User: The target is the RNA chaperone Hfq from Brevibacillus.

Target sequence: MKPINVQDSYLHYLITKEIPVTLITKNGVPLKGTIAYSDAYTVTMQSQGKQSLFFKAAISTITPVKPVPLPEILK

Starting minibinder: SRPRRELAALLRSAASMYERFKETADEADLRELRDFMDEILRNGGPDDERSRRRLERIFERIARKQGFIVYELN

Predicted structure:
């Protein structure tokens, strides 16, 4: 039995609170902005008047500028 | 057990893409997205990875036509 996906809850929080993040691709490209949308396979970022779509397989890290309240996201 | 977790996630992602872009995407791309969903529902697709790559190609085409910069693992 697979547990609830914490990363999906984490992404949902970042989207709804519009937390600024730094997203680094697996090719090492850093982008800064907010996450506008996420589904099972993609993340969309809003950055400097542009929208970027990332396939999740191409994402290395997403680092928010401030801590996410883990008790509200986790059990 | 015929349906798989990955196939269900693929269908949800395809449906979300359809709803997100149904007003602005080309009819040919929307038709391809509907055909993808129908194929998964009917047959379950050839395999999860091949089905995911097909969906990713459809997503990429739609997103680029909408002016998005697309980042993928190639």
């Amino acid at each position: 039995m697979k547990p609830i996906n914490v990363q999906d809850s984490y992404l949902h929080y970042l989207i709804t609170k519009e937390i600024p993040v730094t997203l680094i691709t697996k090719n090492g490209v850093p982008l800064k902005g907010t996450i506008a949308y996420s589904d099972a396979y993609t993340v969309t970022m809003q950055s400097q008047g542009k929208q970027s779509l990332f396939f999740k397989a191409a994402i290395s890290t997403i680092t928010p500028v401030k801590p996410v309240p883990l008790p509200e996201i986790l059990k | 057990s015929r349906p798989r977790r990955e196939l269900a996630a693929l269908l949800r992602s395809a449906a979300s893409m359809y709803e997100r872009f149904k007003e602005t995407a080309d009819e040919a791309d929307l038709r391809e997205l509907r055909d993808f969903m129908d194929e998964i529902l009917r047959n379950g697709g050839p395999d999860d990875e091949r089905s995911r790559r097909r969906l990713e190609r459809i997503f990429e085409r739609i997103a680029r036509k909408q002016g998005f910069i697309v980042y993928e693992l190639n």

All structures and outcomes here are computed predictions, and no binding has been measured.

What does Ser13Leu + Phe68Leu do to the binder?

Model: Computed binding goes down. In the starting binder, Ser13 on helix 1 hydrogen-bonds to target Asp39 and rests against Tyr41, while loop residue Phe68 covers target Thr44, Gln51 and Leu53. With both leucines, the binder has no reliable placement, and neither swap can be blamed alone. The starting design remains the template.

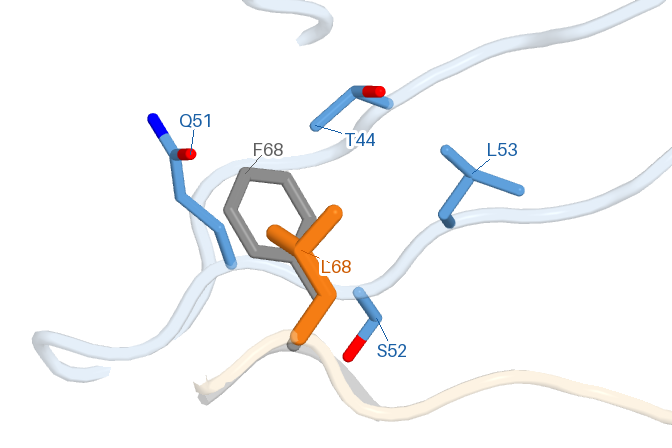
Phe68Leu, with the old side chain in gray, the new one in orange, and target Thr44, Gln51, Ser52 and Leu53 in blue. The close-ups each come from a single predicted structure, whose polar contacts are dashed; the text goes by what most predictions agree on, which may be fewer bonds.

User: What about Ser13Asn?

Model: This variant ranks lower than the template. Serine offers target Asp39 a compact hydroxyl right beside Tyr41. Asparagine can also donate hydrogen bonds, but its larger amide may not fit there. That is an inference, since the new pose is uncertain.

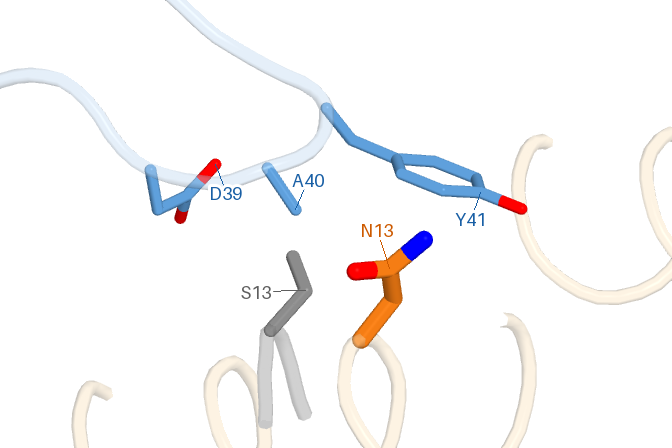
Ser13Asn beside target Asp39, Ala40 and Tyr41.

User: How does Glu56Asp + Tyr71Met fare?

Model: The calculation disfavors it. Binder Glu56, on helix 3, lies against target Phe55. On the binder's strand, Tyr71 meets target Leu31, Ser52 and Phe54 and makes backbone hydrogen bonds to Leu53 and Phe55. A shorter acid or a missing ring could each cost packing, but the variant cannot be placed well enough to tell.

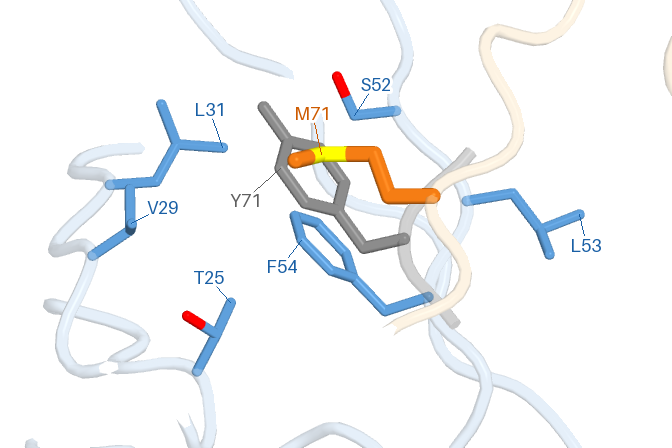
Tyr71Met among target residues including Leu31, Ser52 and Phe54.

User: And Glu6Met?

Model: The ranking is essentially unchanged, so the template keeps Glu6. Either side chain at this helix 1 position only grazes target Tyr41, which probably leaves a hydrophobic residue little to gain.

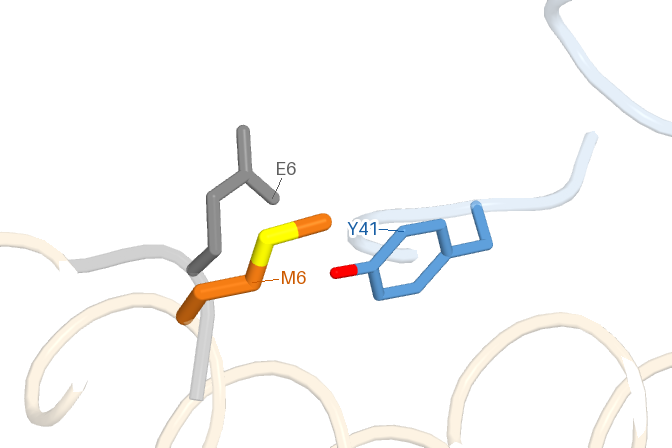
Glu6Met near target Tyr41.

User: What happens with Ile69Glu?

Model: Computed binding goes up, and this variant becomes the template. Both residues pair the binder's strand with target Gln51 and Leu53 through backbone hydrogen bonds, and both touch Ser52, so the contacts don't explain the gain. Glutamate may suit the positive charge of nearby target Lys50, though no salt bridge is predicted.

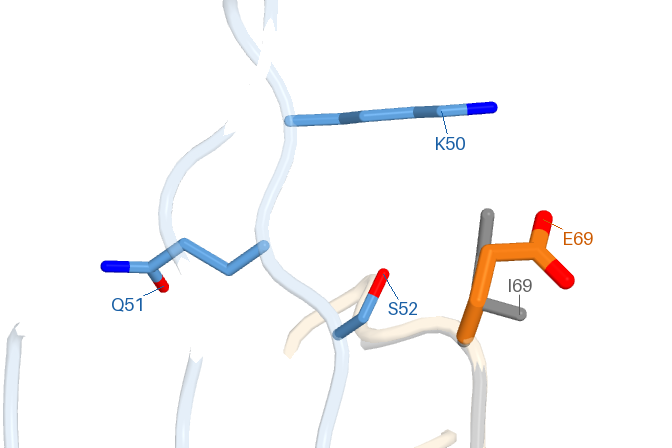
Ile69Glu alongside target Lys50, Gln51 and Ser52.

User: What does Phe68Asn do?

Model: It ranks far lower. The binder's phenylalanine lies across target Thr44, Gln51 and Leu53, whereas asparagine leaves the pose unresolved. This patch seems to want a large nonpolar ring, which also fits the earlier paired variant containing Phe68Leu.

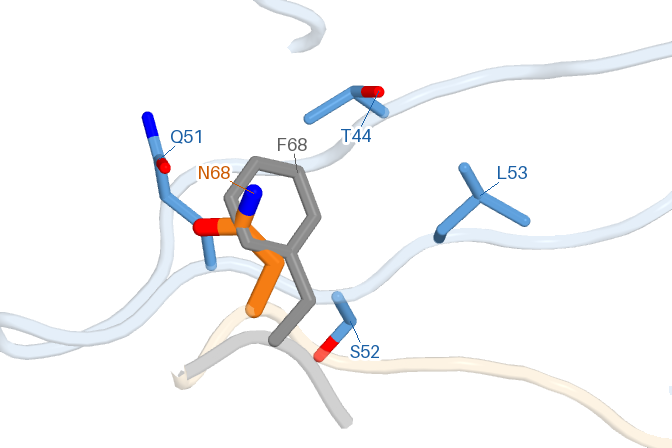
Phe68Asn laid onto the template's pose, with target Thr44, Gln51, Ser52 and Leu53.

User: How about Phe59Met?

Model: The calculation strongly favors it, and Met59 joins the template. On helix 3, phenylalanine presses against target Thr42 and Phe55, while methionine only brushes them. Elsewhere, binder Ala9 reaches target Ala40, binder Glu56 hydrogen-bonds to target Tyr41, and binder Phe68 adds target Ser52. Binder Arg20 loses its hydrogen bond to target Thr44, and binder Arg52 leaves Tyr41. A slimmer, flexible side chain plausibly lets the surrounding interface settle better than the rigid ring does.

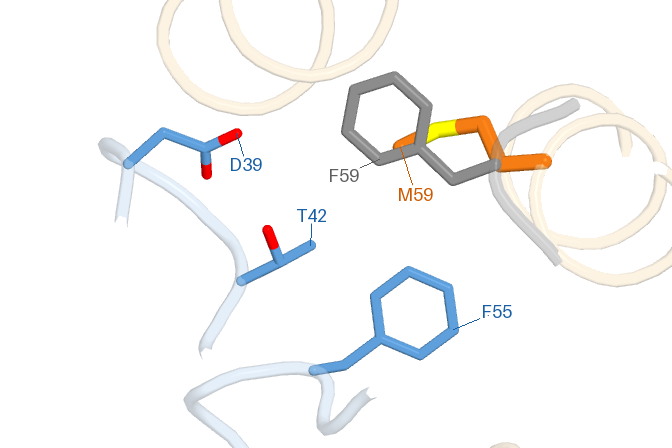
Phe59Met facing target Asp39, Thr42 and Phe55.

User: And Glu69Gln?

Model: Computed binding drops, so Glu69 stays. Glutamine keeps the backbone bonds to target Gln51 and Leu53 and touches Ser52 more clearly than glutamate does in this template. The side chains are similar in size, and glutamate outranks both neutral residues at this position, suggesting that its negative charge matters.

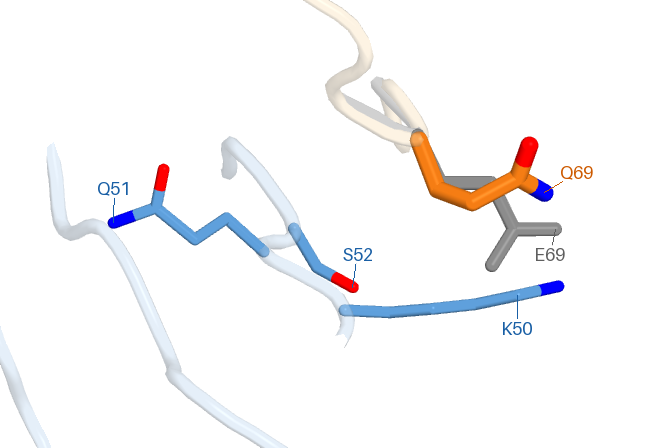
Glu69Gln next to target Lys50, Gln51 and Ser52.

User: What comes of Ala9Trp + Glu56Tyr?

Model: The pair ranks far below the template. On helix 1, Trp9 keeps alanine's contact with target Ala40 and adds Tyr41. Binder Tyr56 still lies against target Tyr41 and Phe55 but lacks glutamate's hydrogen bond to Tyr41. Binder Met59 and Val70 gain contact with Phe55, and binder Arg20 bonds to target Thr44 again, yet these don't compensate. Crowding or the lost bond could be responsible, and the swaps cannot be separated.

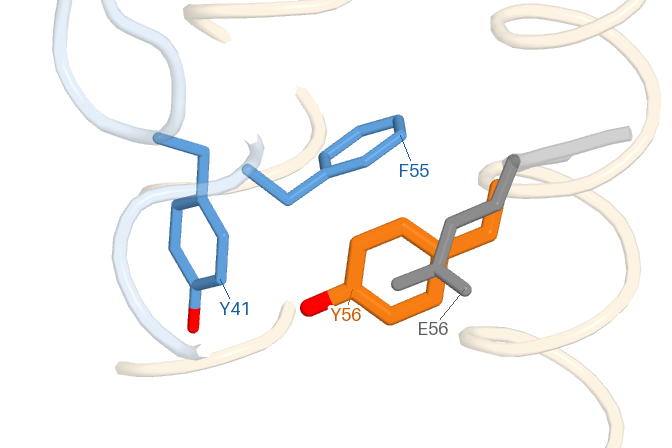
Glu56Tyr with target Tyr41 and Phe55.

User: What is the effect of Gln66Gly?

Model: It is disfavored by the calculation. Neither residue has a consistent contact with the target, and a new hydrogen bond from binder Ser16 to target Tyr37 doesn't account for a decline. Glycine tends to destabilize helices, so it may loosen helix 3 just ahead of the binder's loop and strand.

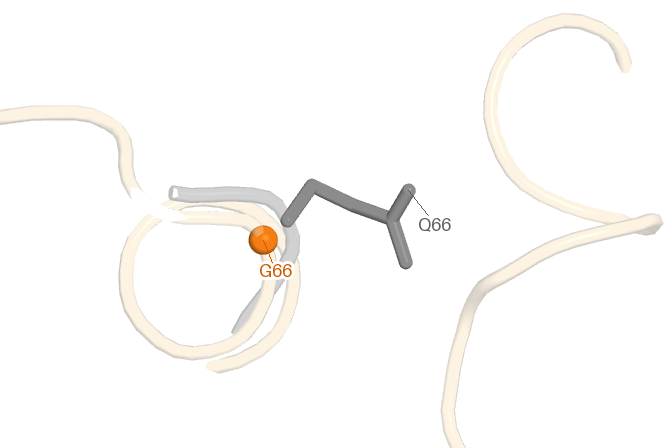
Gln66Gly, with no target residue close enough to draw.

User: How does Met59Ser compare?

Model: It ranks lower. Serine contacts target Phe55, where methionine skims Thr42 and Phe55, but the surroundings shift. Binder Glu56 loses both its hydrogen bond and its packing with target Tyr41, and binder Ala9 trades target Ala40 for Tyr41. Hydrogen bonds from binder Ser16 and Arg20 to target Tyr37 and Thr44, respectively, don't offset this. Methionine may be a useful middle size between serine and phenylalanine.

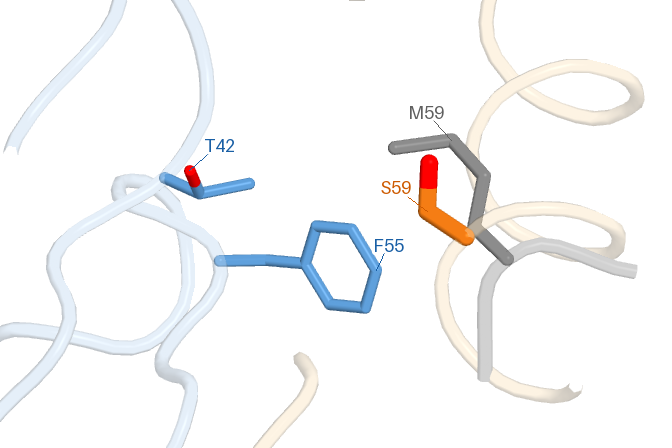
Met59Ser opposite target Thr42 and Phe55.

User: What about Leu10Ser?

Model: Computed binding falls sharply. Both residues touch target Tyr41 from helix 1, but a small polar serine probably covers the ring much less effectively than leucine. The drop comes even though binder Arg12 gains contact with target Ala40, and binder Arg20 and Arg52 gain hydrogen bonds to target Thr44 and Tyr41, respectively.

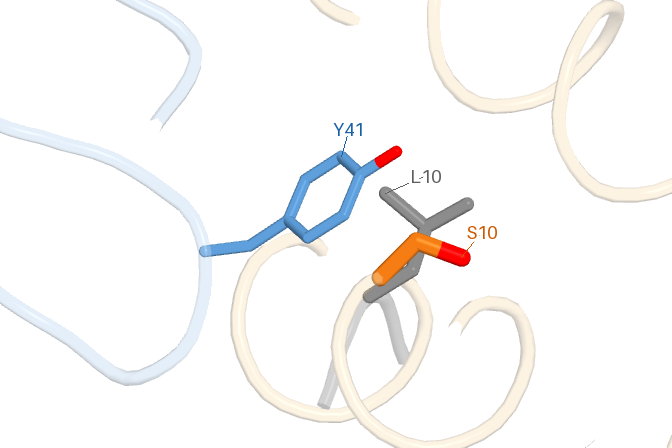
Leu10Ser beside target Tyr41.

User: And Leu10Met + Tyr71His?

Model: This variant is strongly disfavored. Binder Met10 touches target Tyr41, as leucine does. Binder His71 keeps target Ser52 and Phe54 and adds a hydrogen bond to Ser52, but loses tyrosine's contact with Leu31 and its backbone bond to Phe55. Binder Phe68 also leaves Ser52, and binder Glu72 leaves Phe55 as Met59 gains it. The smaller, more polar ring may anchor the strand less well, although Leu10Met could contribute too.

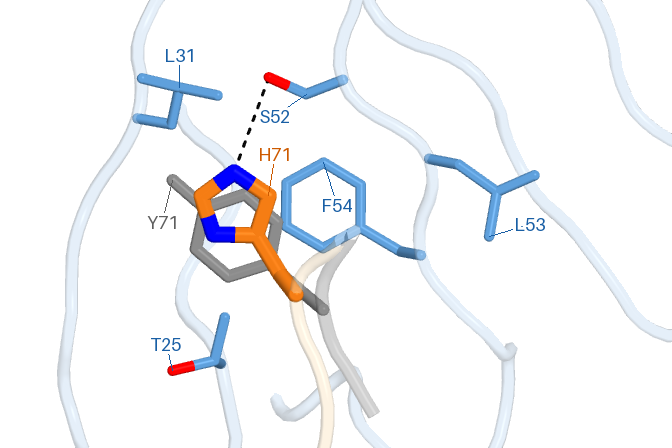
Tyr71His among target residues including Leu31, Ser52 and Phe54.

User: Where does Val70Met rank?

Model: Far lower than the template. Valine, on the binder's strand, makes only glancing contact with target Leu53 and Phe55. Methionine engages both, but binder Tyr71 loses its backbone bond to Phe55 and binder Phe68 loses target Ser52. The longer side chain may pry the strands apart, and it also gives up valine's natural preference for strand geometry.

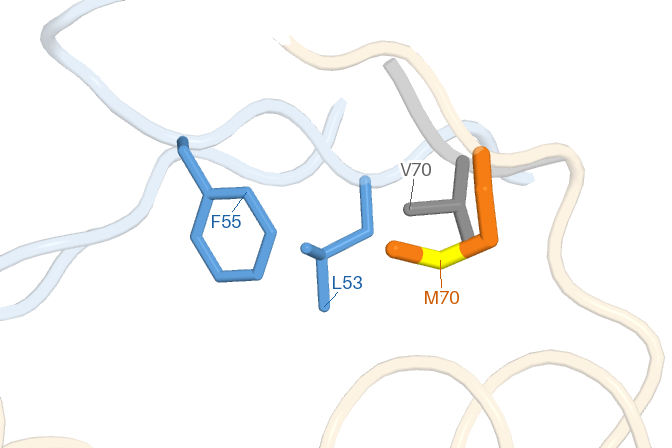
Val70Met facing target Leu53 and Phe55.

User: What happens with Glu6Asp?

Model: Computed binding holds about level, and Glu6 stays. Aspartate, like glutamate and methionine, scarcely reaches target Tyr41, so this position appears tolerant.

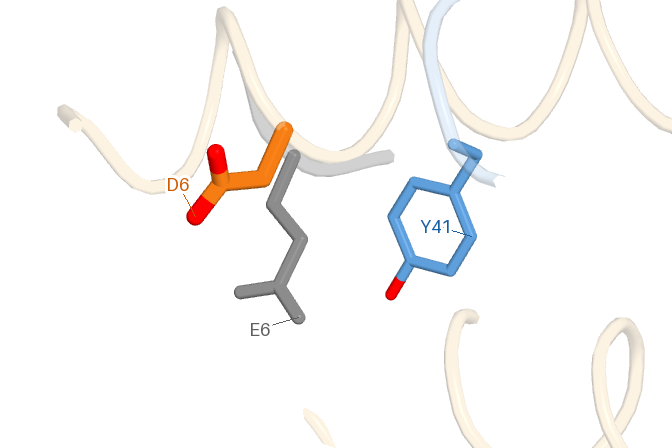
Glu6Asp near target Tyr41.

User: How does Glu60Ala + Leu73Ala fare?

Model: It ranks higher, and both swaps enter the template. On helix 3, Glu60 has no lasting target contact, while Ala60 lightly touches target Phe55. In the binder's tail, Leu73 lies against target Lys26 in the outgoing template, whereas Ala73 meets target Ala57. Binder Met59 also settles against Phe55. Smaller side chains may allow a closer fit, but neither swap can take the credit alone.

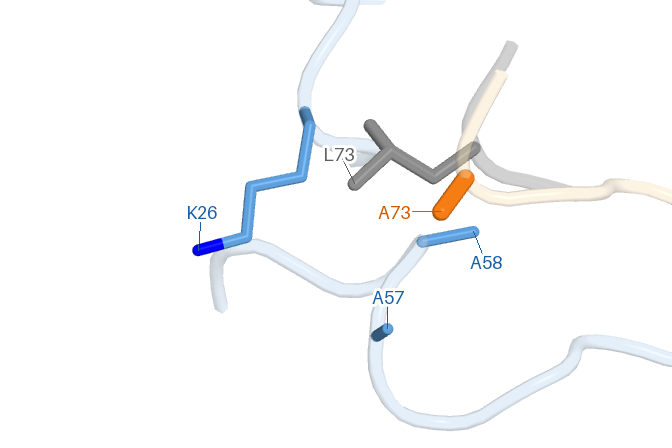
Leu73Ala with target Lys26, Ala57 and Ala58.

User: What does Glu72Ser do?

Model: The calculation has no clear preference, so Glu72 is kept. Both residues contact target Phe55 from the binder's tail, suggesting that this contact needs neither the charge nor the length of glutamate.

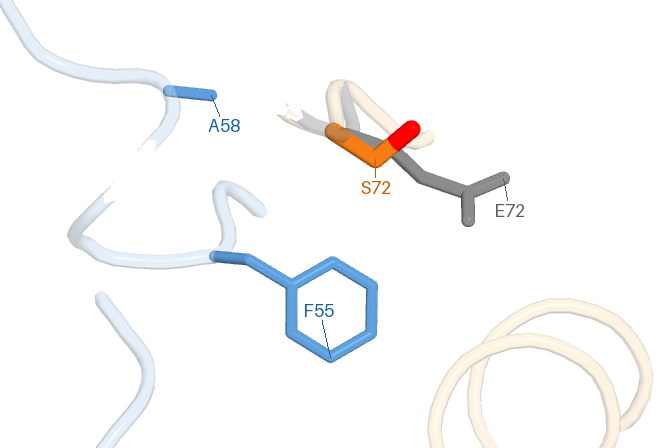
Glu72Ser beside target Phe55 and Ala58.

User: And Arg20Lys?

Model: It ranks about the same, leaving Arg20 in place. Arginine on helix 1 rests against target Tyr37, while lysine hardly reaches it. That packing seems to contribute little, though both residues are positive, so the role of charge is untested.

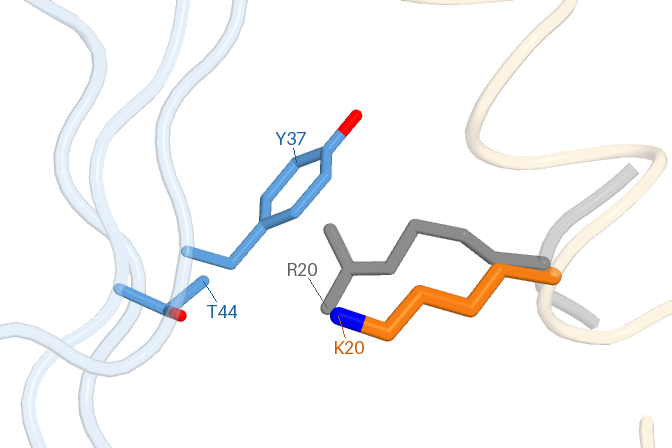
Arg20Lys near target Tyr37 and Thr44.

User: Which design ranks highest overall?

Model: The template carrying Phe59Met + Glu60Ala + Ile69Glu + Leu73Ala. It ranks far above the start, and its interface is predicted with confidence.

Final sequence: SRPRRELAALLRSAASMYERFKETADEADLRELRDFMDEILRNGGPDDERSRRRLERIMARIARKQGFEVYEAN

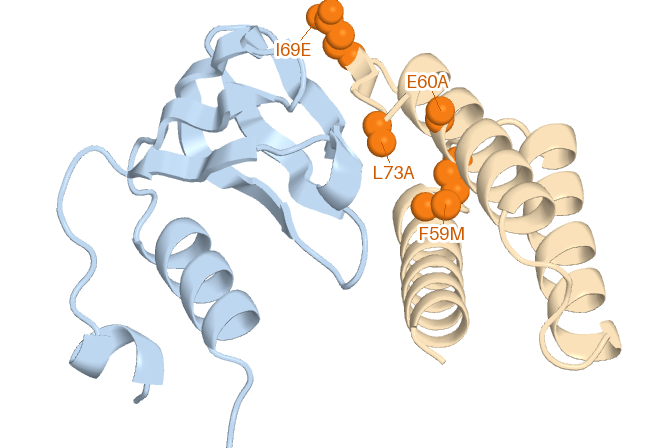
The whole final complex, with the target in pale blue, the binder in pale orange and the side chains that differ from the start as orange spheres.

User: What does this target want from a binder?

Model: The predictions favor a binder strand whose backbone, at positions 69 and 71, pairs with target Gln51, Leu53 and Phe55. They favor phenylalanine at 68 over target Thr44 and Leu53, a negative charge at 69 and a compact valine at 70. Binder Tyr71 reaches target Thr25, Leu31 and Phe54, though the case for its ring rests on paired swaps.

At the target loop from Asp39 to Tyr41, the favored binder residues are a hydrophobic Leu10 and a small, hydrogen-bonding Ser13, with paired swaps also pointing to Ala9 and Glu56. Near target Phe55 and Ala57, the calculation prefers a flexible, medium-sized Met59 and, taken together, alanines at 60 and 73. Binder positions 6, 20 and 72 tolerate the swaps tried.

The predictions argue against small polar residues at 10 or 68, glycine at 66, and extra bulk that disturbs strand pairing. A swap can add contacts of its own and still lower computed binding, so it has to be judged by what happens across the whole interface.